Designing a nanobody against a nematode tyrosine phosphatase

The target is a protein-tyrosine-phosphatase from the Meloidogyne incognita group of root-knot nematodes. The site is a mostly helical patch that mixes charged side chains with an exposed tyrosine and small polar residues. Nothing here was tested at the bench: the structures and all effects on binding are a model's predictions.

The target sequence: MSLEESKLHQLGITHCVDATNIPNTKRFQGIDYLYVPIDDSLNVDVTKYFQGVADFVRGAKQKGGKTVIYCAAGISRAATLTIMTLVINEGLTLREAYYTVVSARPIIAPNLAFWRQMIAWENEKNGKTTVHLLKGMRNFDIMV

The starting nanobody: EVQLVESGGGLVQAGGSLRLSCVASGISSLSFAMAWYRQPPGNERDWVATIVRDRTFYADSVKGRFTVSRDNAKNTLYLQMNSLEPEDTATYYCWDLKRRIWGQGTLVTVSS

Backbone model:
């Protein structure tokens, strides 16, 4: 997803989480950036970014600002970071956070490795899981 | 058979208010995740608001003006719309996120 400076200011965006993993991208004046250098692939460790992104978003909100989280297509990387930001900052279960984000953006589809990492994070922190990946399926079955 | 039926739409002047209802039948309770969408004439269906358990989330264009709520005893989802603008003109749909069921829609027309 390409973001123009005029659109960012029109929407009141003050902070950006750039998960494109594209070097030397344009950075606009007056906007704070957090770089999350991950690819949309099955061999990427995304877990280590969950808390830092959530903290960045919370800090922006405390200053009265707004954050956009983006990657190239907004389907996998940005969706994963947004879901986990809701889990961490709003206290939602993973299932609840997924339903919240997908209602606003129906095309989201975190890749299978990101789903496994989100599920593992929830299990470690809360001692339970609210999303299950069905064996033999490609992905995408959320809590039957 | 599960059905969702929206009502409460109509013609209203800019600055006015409406409350939409979405009644679910064929189930004992609403899904924990319900949402409102709207489709302006000639445009795609846009997200308006979501309620997940007891938490609510809103599109920026309606934040502060619209309130989503529900009454589980009546199996009814509500959308309170205040300070209506002509840009709010659309057919409004309720959506059960878990069951993946749309209502039939209710038309809201906001005149200037």

Numbering runs sequentially along each chain, without an antibody scheme. At the start, the binder's Phe32 and Ala33 in CDR1 and Leu97 in CDR3 gather around target Tyr99. CDR2 covers target Glu90, Leu92, Glu96 and Thr100. The binder's Tyr37, Trp47 and Thr50 meet target Ser103, and its Asp60 forms a salt bridge with target Lys66. Each variant is made from the best design so far, the working design, and compared with it.

R53F, in CDR2, gives a large predicted loss. The binder's Arg53 forms a salt bridge with target Glu96, and with phenylalanine there the model finds no reliable placement for the nanobody. The ring offers a carboxylate neither charge nor a hydrogen bond, which may be the trouble.

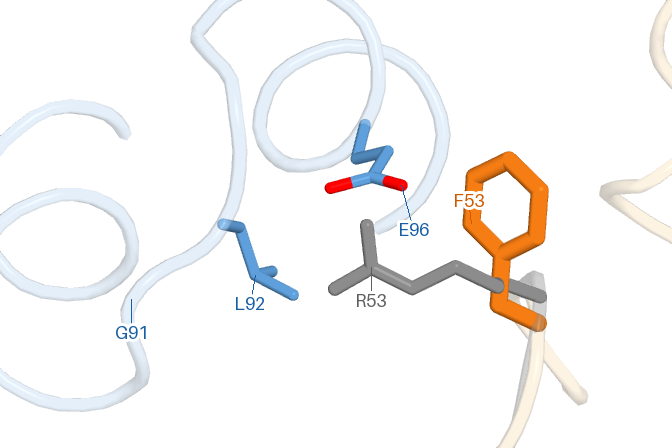
R53F, with the old side chain in gray, the new one in orange, and target Gly91, Leu92 and Glu96 in blue. The close-ups each come from a single predicted structure, whose polar contacts are dashed; the description keeps to bonds found in a majority of the models.

R53I makes the nanobody far less likely to bind, by the model. Isoleucine is smaller than phenylalanine but just as unable to pair with target Glu96, and the complex is again uncertain. The ring's bulk alone seems a poor explanation.

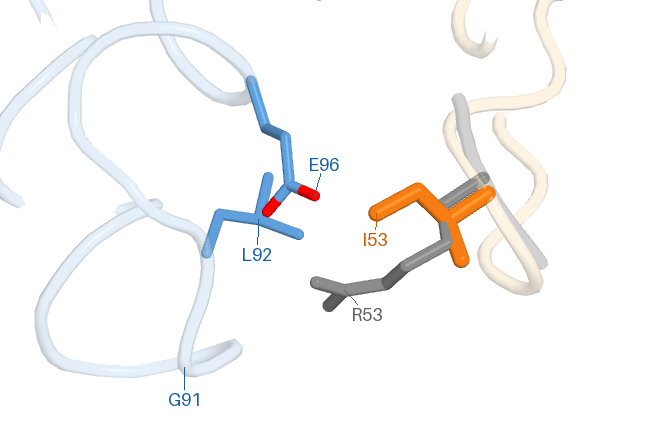
R53I beside target Gly91, Leu92 and Glu96.

F32K+V52W+R53Y+L97Y brings a large predicted loss, with no dependable structure. It removes the salt bridge to target Glu96, puts a positive lysine where binder Phe32 lay against target Arg95, and enlarges two packing residues. Any of these could contribute.

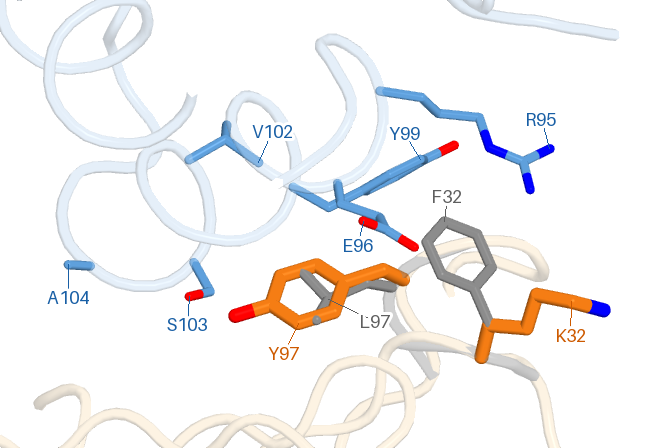
L97Y and F32K overlaid on the earlier design's pose, near target Arg95, Glu96, Tyr99 and Ser103.

With F32Y+A35S+R53E+L97R, binding is much less likely in the model, and no clear arrangement emerges. Glutamate at binder position 53 would face the like charge of target Glu96, while arginine replaces a leucine resting on target Tyr99 and Ser103. Both look unfavorable, though the four changes cannot be separated.

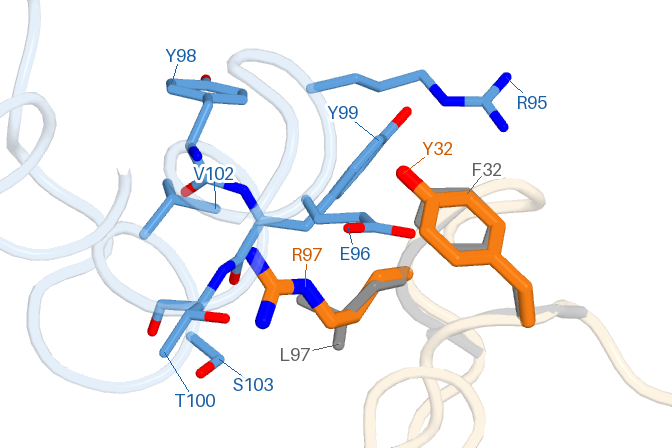
L97R and F32Y overlaid on the earlier design's pose, near target Arg95, Glu96, Tyr99 and Ser103.

R53Q is a large predicted loss. Glutamine could in principle trade the salt bridge to target Glu96 for a hydrogen bond, yet the model cannot settle the complex. Polarity alone appears insufficient in this design.

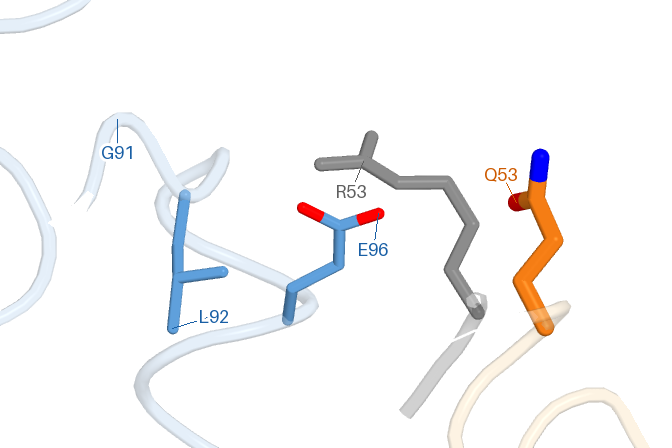
R53Q with target Gly91, Leu92 and Glu96.

R53K also leaves the nanobody far less likely to bind, by the model. Lysine keeps the positive charge, but no trustworthy complex forms. In these surroundings, the contact with target Glu96 may depend on arginine's reach and hydrogen-bonding geometry.

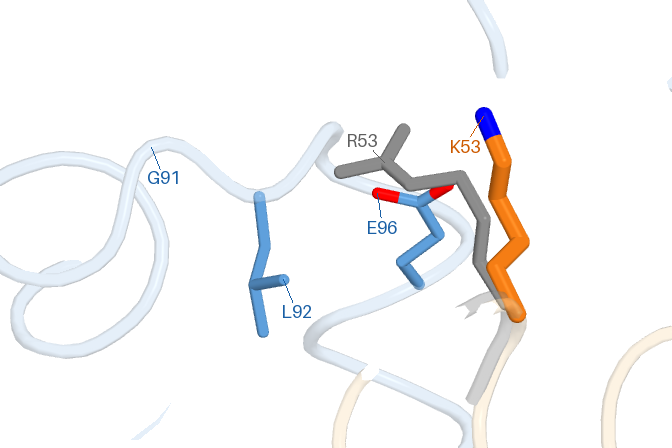
R53K next to target Gly91, Leu92 and Glu96.

For V52Q, the prediction is a large loss. The binder's Val52 sits against target Glu96 and Thr100, and its replacement leaves the docking unresolved. A longer, polar side chain probably fits poorly in a space suited to a compact hydrophobic one.

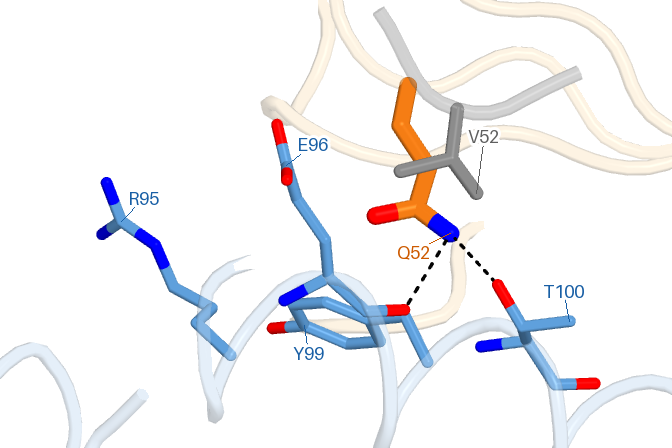
V52Q among target Arg95, Glu96, Tyr99 and Thr100.

F57M sharply lowers the modelled likelihood of binding. The binder's Phe57 lies across target Leu92 and Thr100, whereas the methionine variant has no convincing placement. Both residues are hydrophobic, so the ring's flat, rigid shape may be what matters.

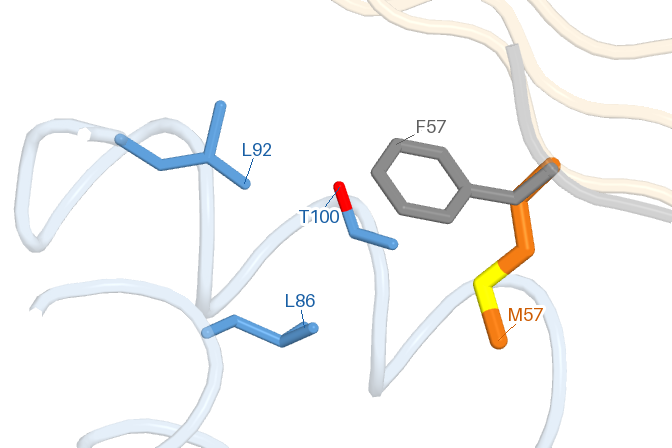
F57M near target Leu86, Leu92 and Thr100.

R55H gives a predicted gain and joins the working design. The binder's Arg55, in CDR2, touches target Glu90 and Leu92, making a salt bridge to the glutamate and a hydrogen bond to its backbone. Histidine retains only the packing against Leu92. These contacts do not explain the gain, but they suggest that the salt bridge is dispensable, as exposed ion pairs often are.

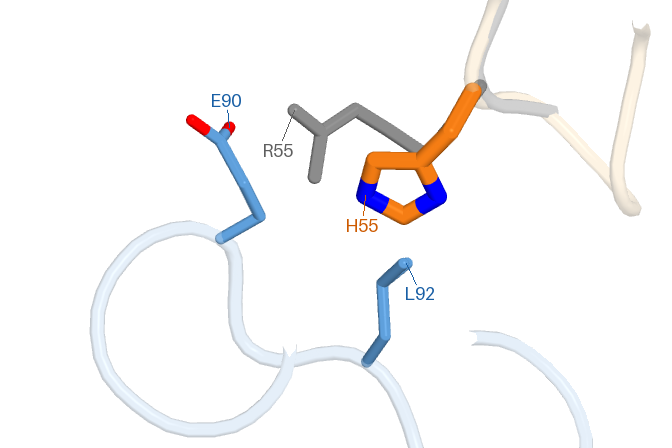
R55H beside target Glu90 and Leu92.

T50Q produces a large predicted loss. The binder's Thr50 both touches and hydrogen-bonds to target Ser103, and with glutamine the model loses confidence in the complex. Glutamine can make hydrogen bonds too, but it is probably too long for such close quarters.

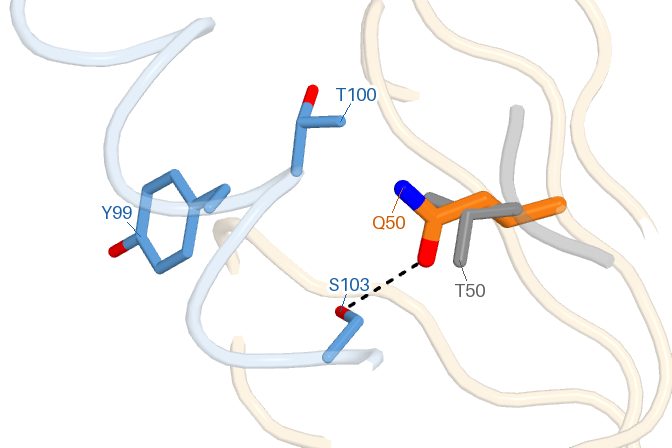
T50Q with target Tyr99, Thr100 and Ser103.

W95Y makes the nanobody more likely to bind, by the model, and is carried forward. At this position at the base of CDR3, neither tryptophan nor tyrosine holds a steady contact with the target in this comparison. The smaller ring might help the neighboring loop settle, but the contacts give no explanation.

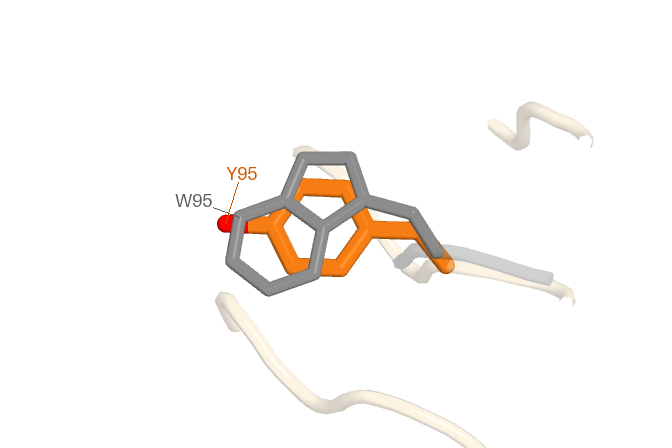
W95Y on the binder, with no target residue close enough to draw.

L30I+R53N+L97P+K98V is a predicted gain, and all four changes enter the working design. The binder's Asn53 hydrogen-bonds to target Glu96 in place of the salt bridge. In CDR3, Pro97 keeps leucine's contacts with target Tyr99 and Ser103, and Val98 adds packing against that tyrosine. Binder position 30 has no steady contact before or after.

The outgoing Arg53 and Lys98 both sit near target Arg95, so replacing them plausibly eases repulsion between positive charges. Elsewhere, binder Tyr37 gains packing against target Ser103 and Ala104 and a hydrogen bond to the latter's backbone, while binder Trp47 leaves target Ser103 and binder Phe57 leaves target Leu92. No single change can take the credit, but in this company position 53 can do without arginine.

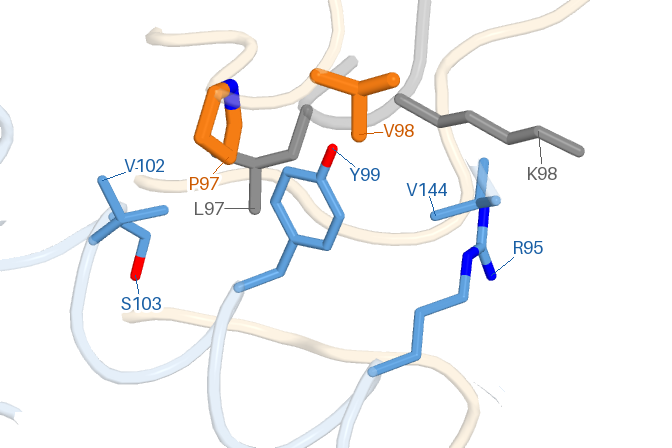
L97P and K98V near target Arg95, Tyr99, Val102 and Ser103.

After P97I, the model finds binding far less likely. Isoleucine still touches target Tyr99 and Ser103, but binder Tyr37 loses its new contacts with target Ser103 and Ala104. Proline restricts the backbone, and it may shape CDR3 so that the framework can sit closer to the target.

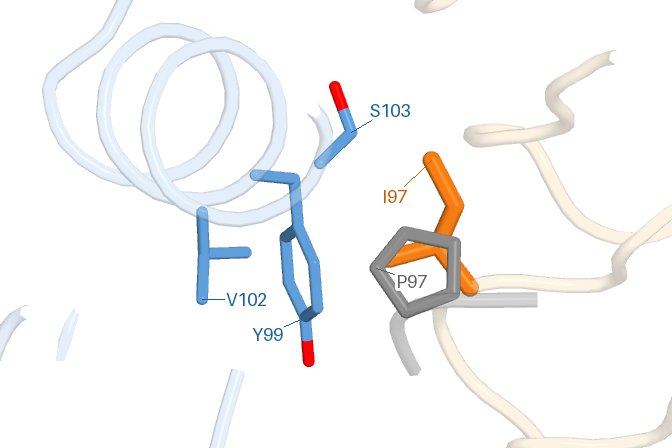
P97I beside target Tyr99, Val102 and Ser103.

A33V+A35I+N53A+F57P comes out as a large predicted loss, without a reliable complex. Two binder alanines grow, one against target Tyr99 and one just grazing target Ser103. The hydrogen-bond partner of target Glu96 and the ring over target Thr100 also disappear. Crowding, lost contacts or a backbone strained by proline could each be responsible.

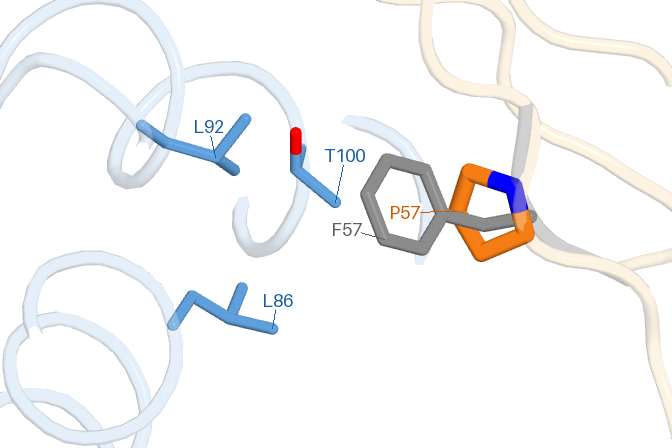
F57P overlaid on the earlier design's pose, with target Leu86, Leu92 and Thr100.

N53W is less likely to bind, by the model. The hydrogen bond to target Glu96 gives way to packing against target Arg95, Tyr98 and Val131. The nanobody shifts, and its Ala33 and Pro97 come away from target Tyr99. The large ring seems to find its own surface at the expense of the central contacts.

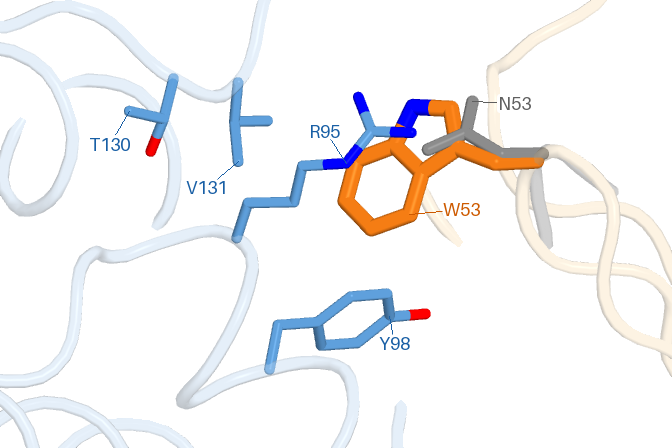
N53W, with the old binder overlaid on the new pose, near target Arg95, Tyr98, Thr130 and Val131.

F32L leads to a predicted loss. The binder's Phe32 spans target Arg95 and Tyr99, while leucine reaches only the arginine. Binder Pro97 also loses target Tyr99, and binder Tyr37 no longer rests against target Ala104. The aromatic ring may therefore help seat the wider interface.

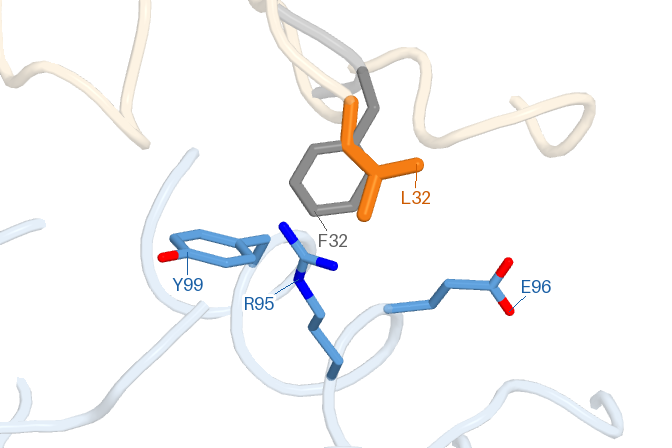
F32L with target Arg95, Glu96 and Tyr99.

Y95F leaves predicted binding about level, so the working design keeps tyrosine. By now the binder's Tyr95 lies against target Pro106, and phenylalanine does the same, suggesting that the hydroxyl matters little. A new hydrogen bond from binder Arg100 to the backbone of target Pro106 brings no evident advantage.

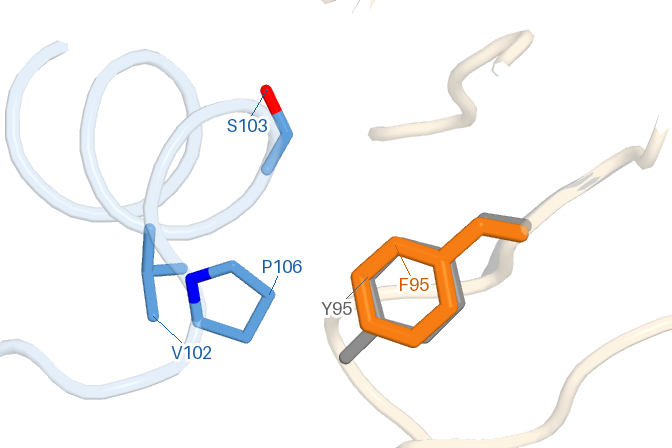
Y95F near target Val102, Ser103 and Pro106.

H55R is about as likely to bind as the working design, by the model, and histidine stays. Arginine restores the salt bridge and backbone hydrogen bond to target Glu90 while keeping contact with target Leu92. Again those polar contacts bring no net benefit, and histidine's earlier advantage appears to depend on the rest of the binder.

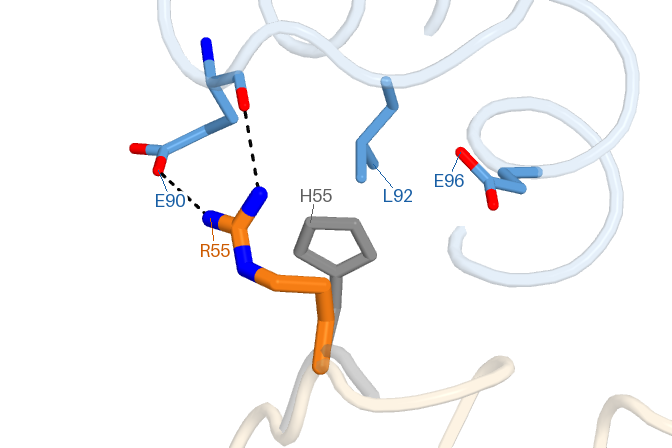
H55R beside target Glu90, Leu92 and Glu96.

The best design overall carries L30I+R53N+R55H+W95Y+L97P+K98V. By the model, it is far more likely to bind than the starting nanobody, and its interface is predicted with confidence.

Its sequence: EVQLVESGGGLVQAGGSLRLSCVASGISSISFAMAWYRQPPGNERDWVATIVNDHTFYADSVKGRFTVSRDNAKNTLYLQMNSLEPEDTATYYCYDPVRRIWGQGTLVTVSS

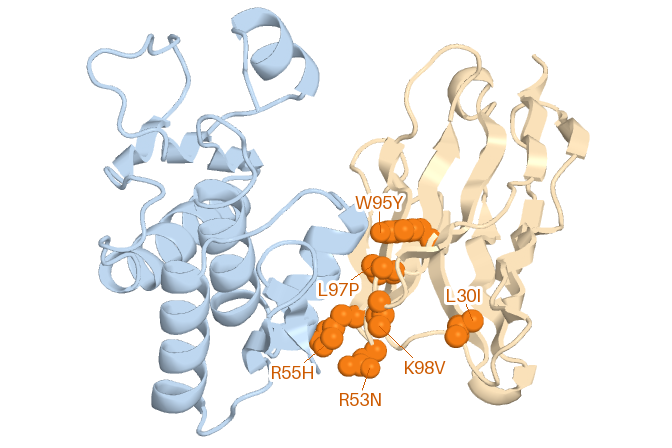
The whole final complex, with the target in pale blue, the binder in pale orange, and side chains that differ from the start as orange spheres.

The predictions favor a binder that surrounds target Tyr99 with nonpolar side chains: an aromatic ring at binder position 32, alanine at 33, proline at 97 and valine at 98. Single changes support the ring and the proline, while the other two rest on contacts and combined variants. Around target Ser103 and Ala104, the favored design has a short hydrogen-bonding residue at binder position 50, backed by framework Tyr37 and Trp47. Those two residues, like binder Asp60 opposite target Lys66, make contacts but are never varied.

In the rest of CDR2, the model prefers compact valine at 52 and an aromatic ring at 57, both against target Thr100. Position 53 does best with a well-fitted polar partner for target Glu96: arginine in the starting design, or asparagine alongside its accompanying changes. There is more freedom at binder position 55, where histidine or arginine covers target Leu92, and at 95, where tyrosine or phenylalanine meets target Pro106.

The predictions argue against glutamine's extra length at binder positions 50 and 52, hydrophobic bulk at 53, and giving up the rings at 32, 57 or 97. More tentatively, they discourage positive charge near target Arg95. An added contact is not enough by itself, and the favored binder keeps its hold on both target Tyr99 and the stretch around target Ser103.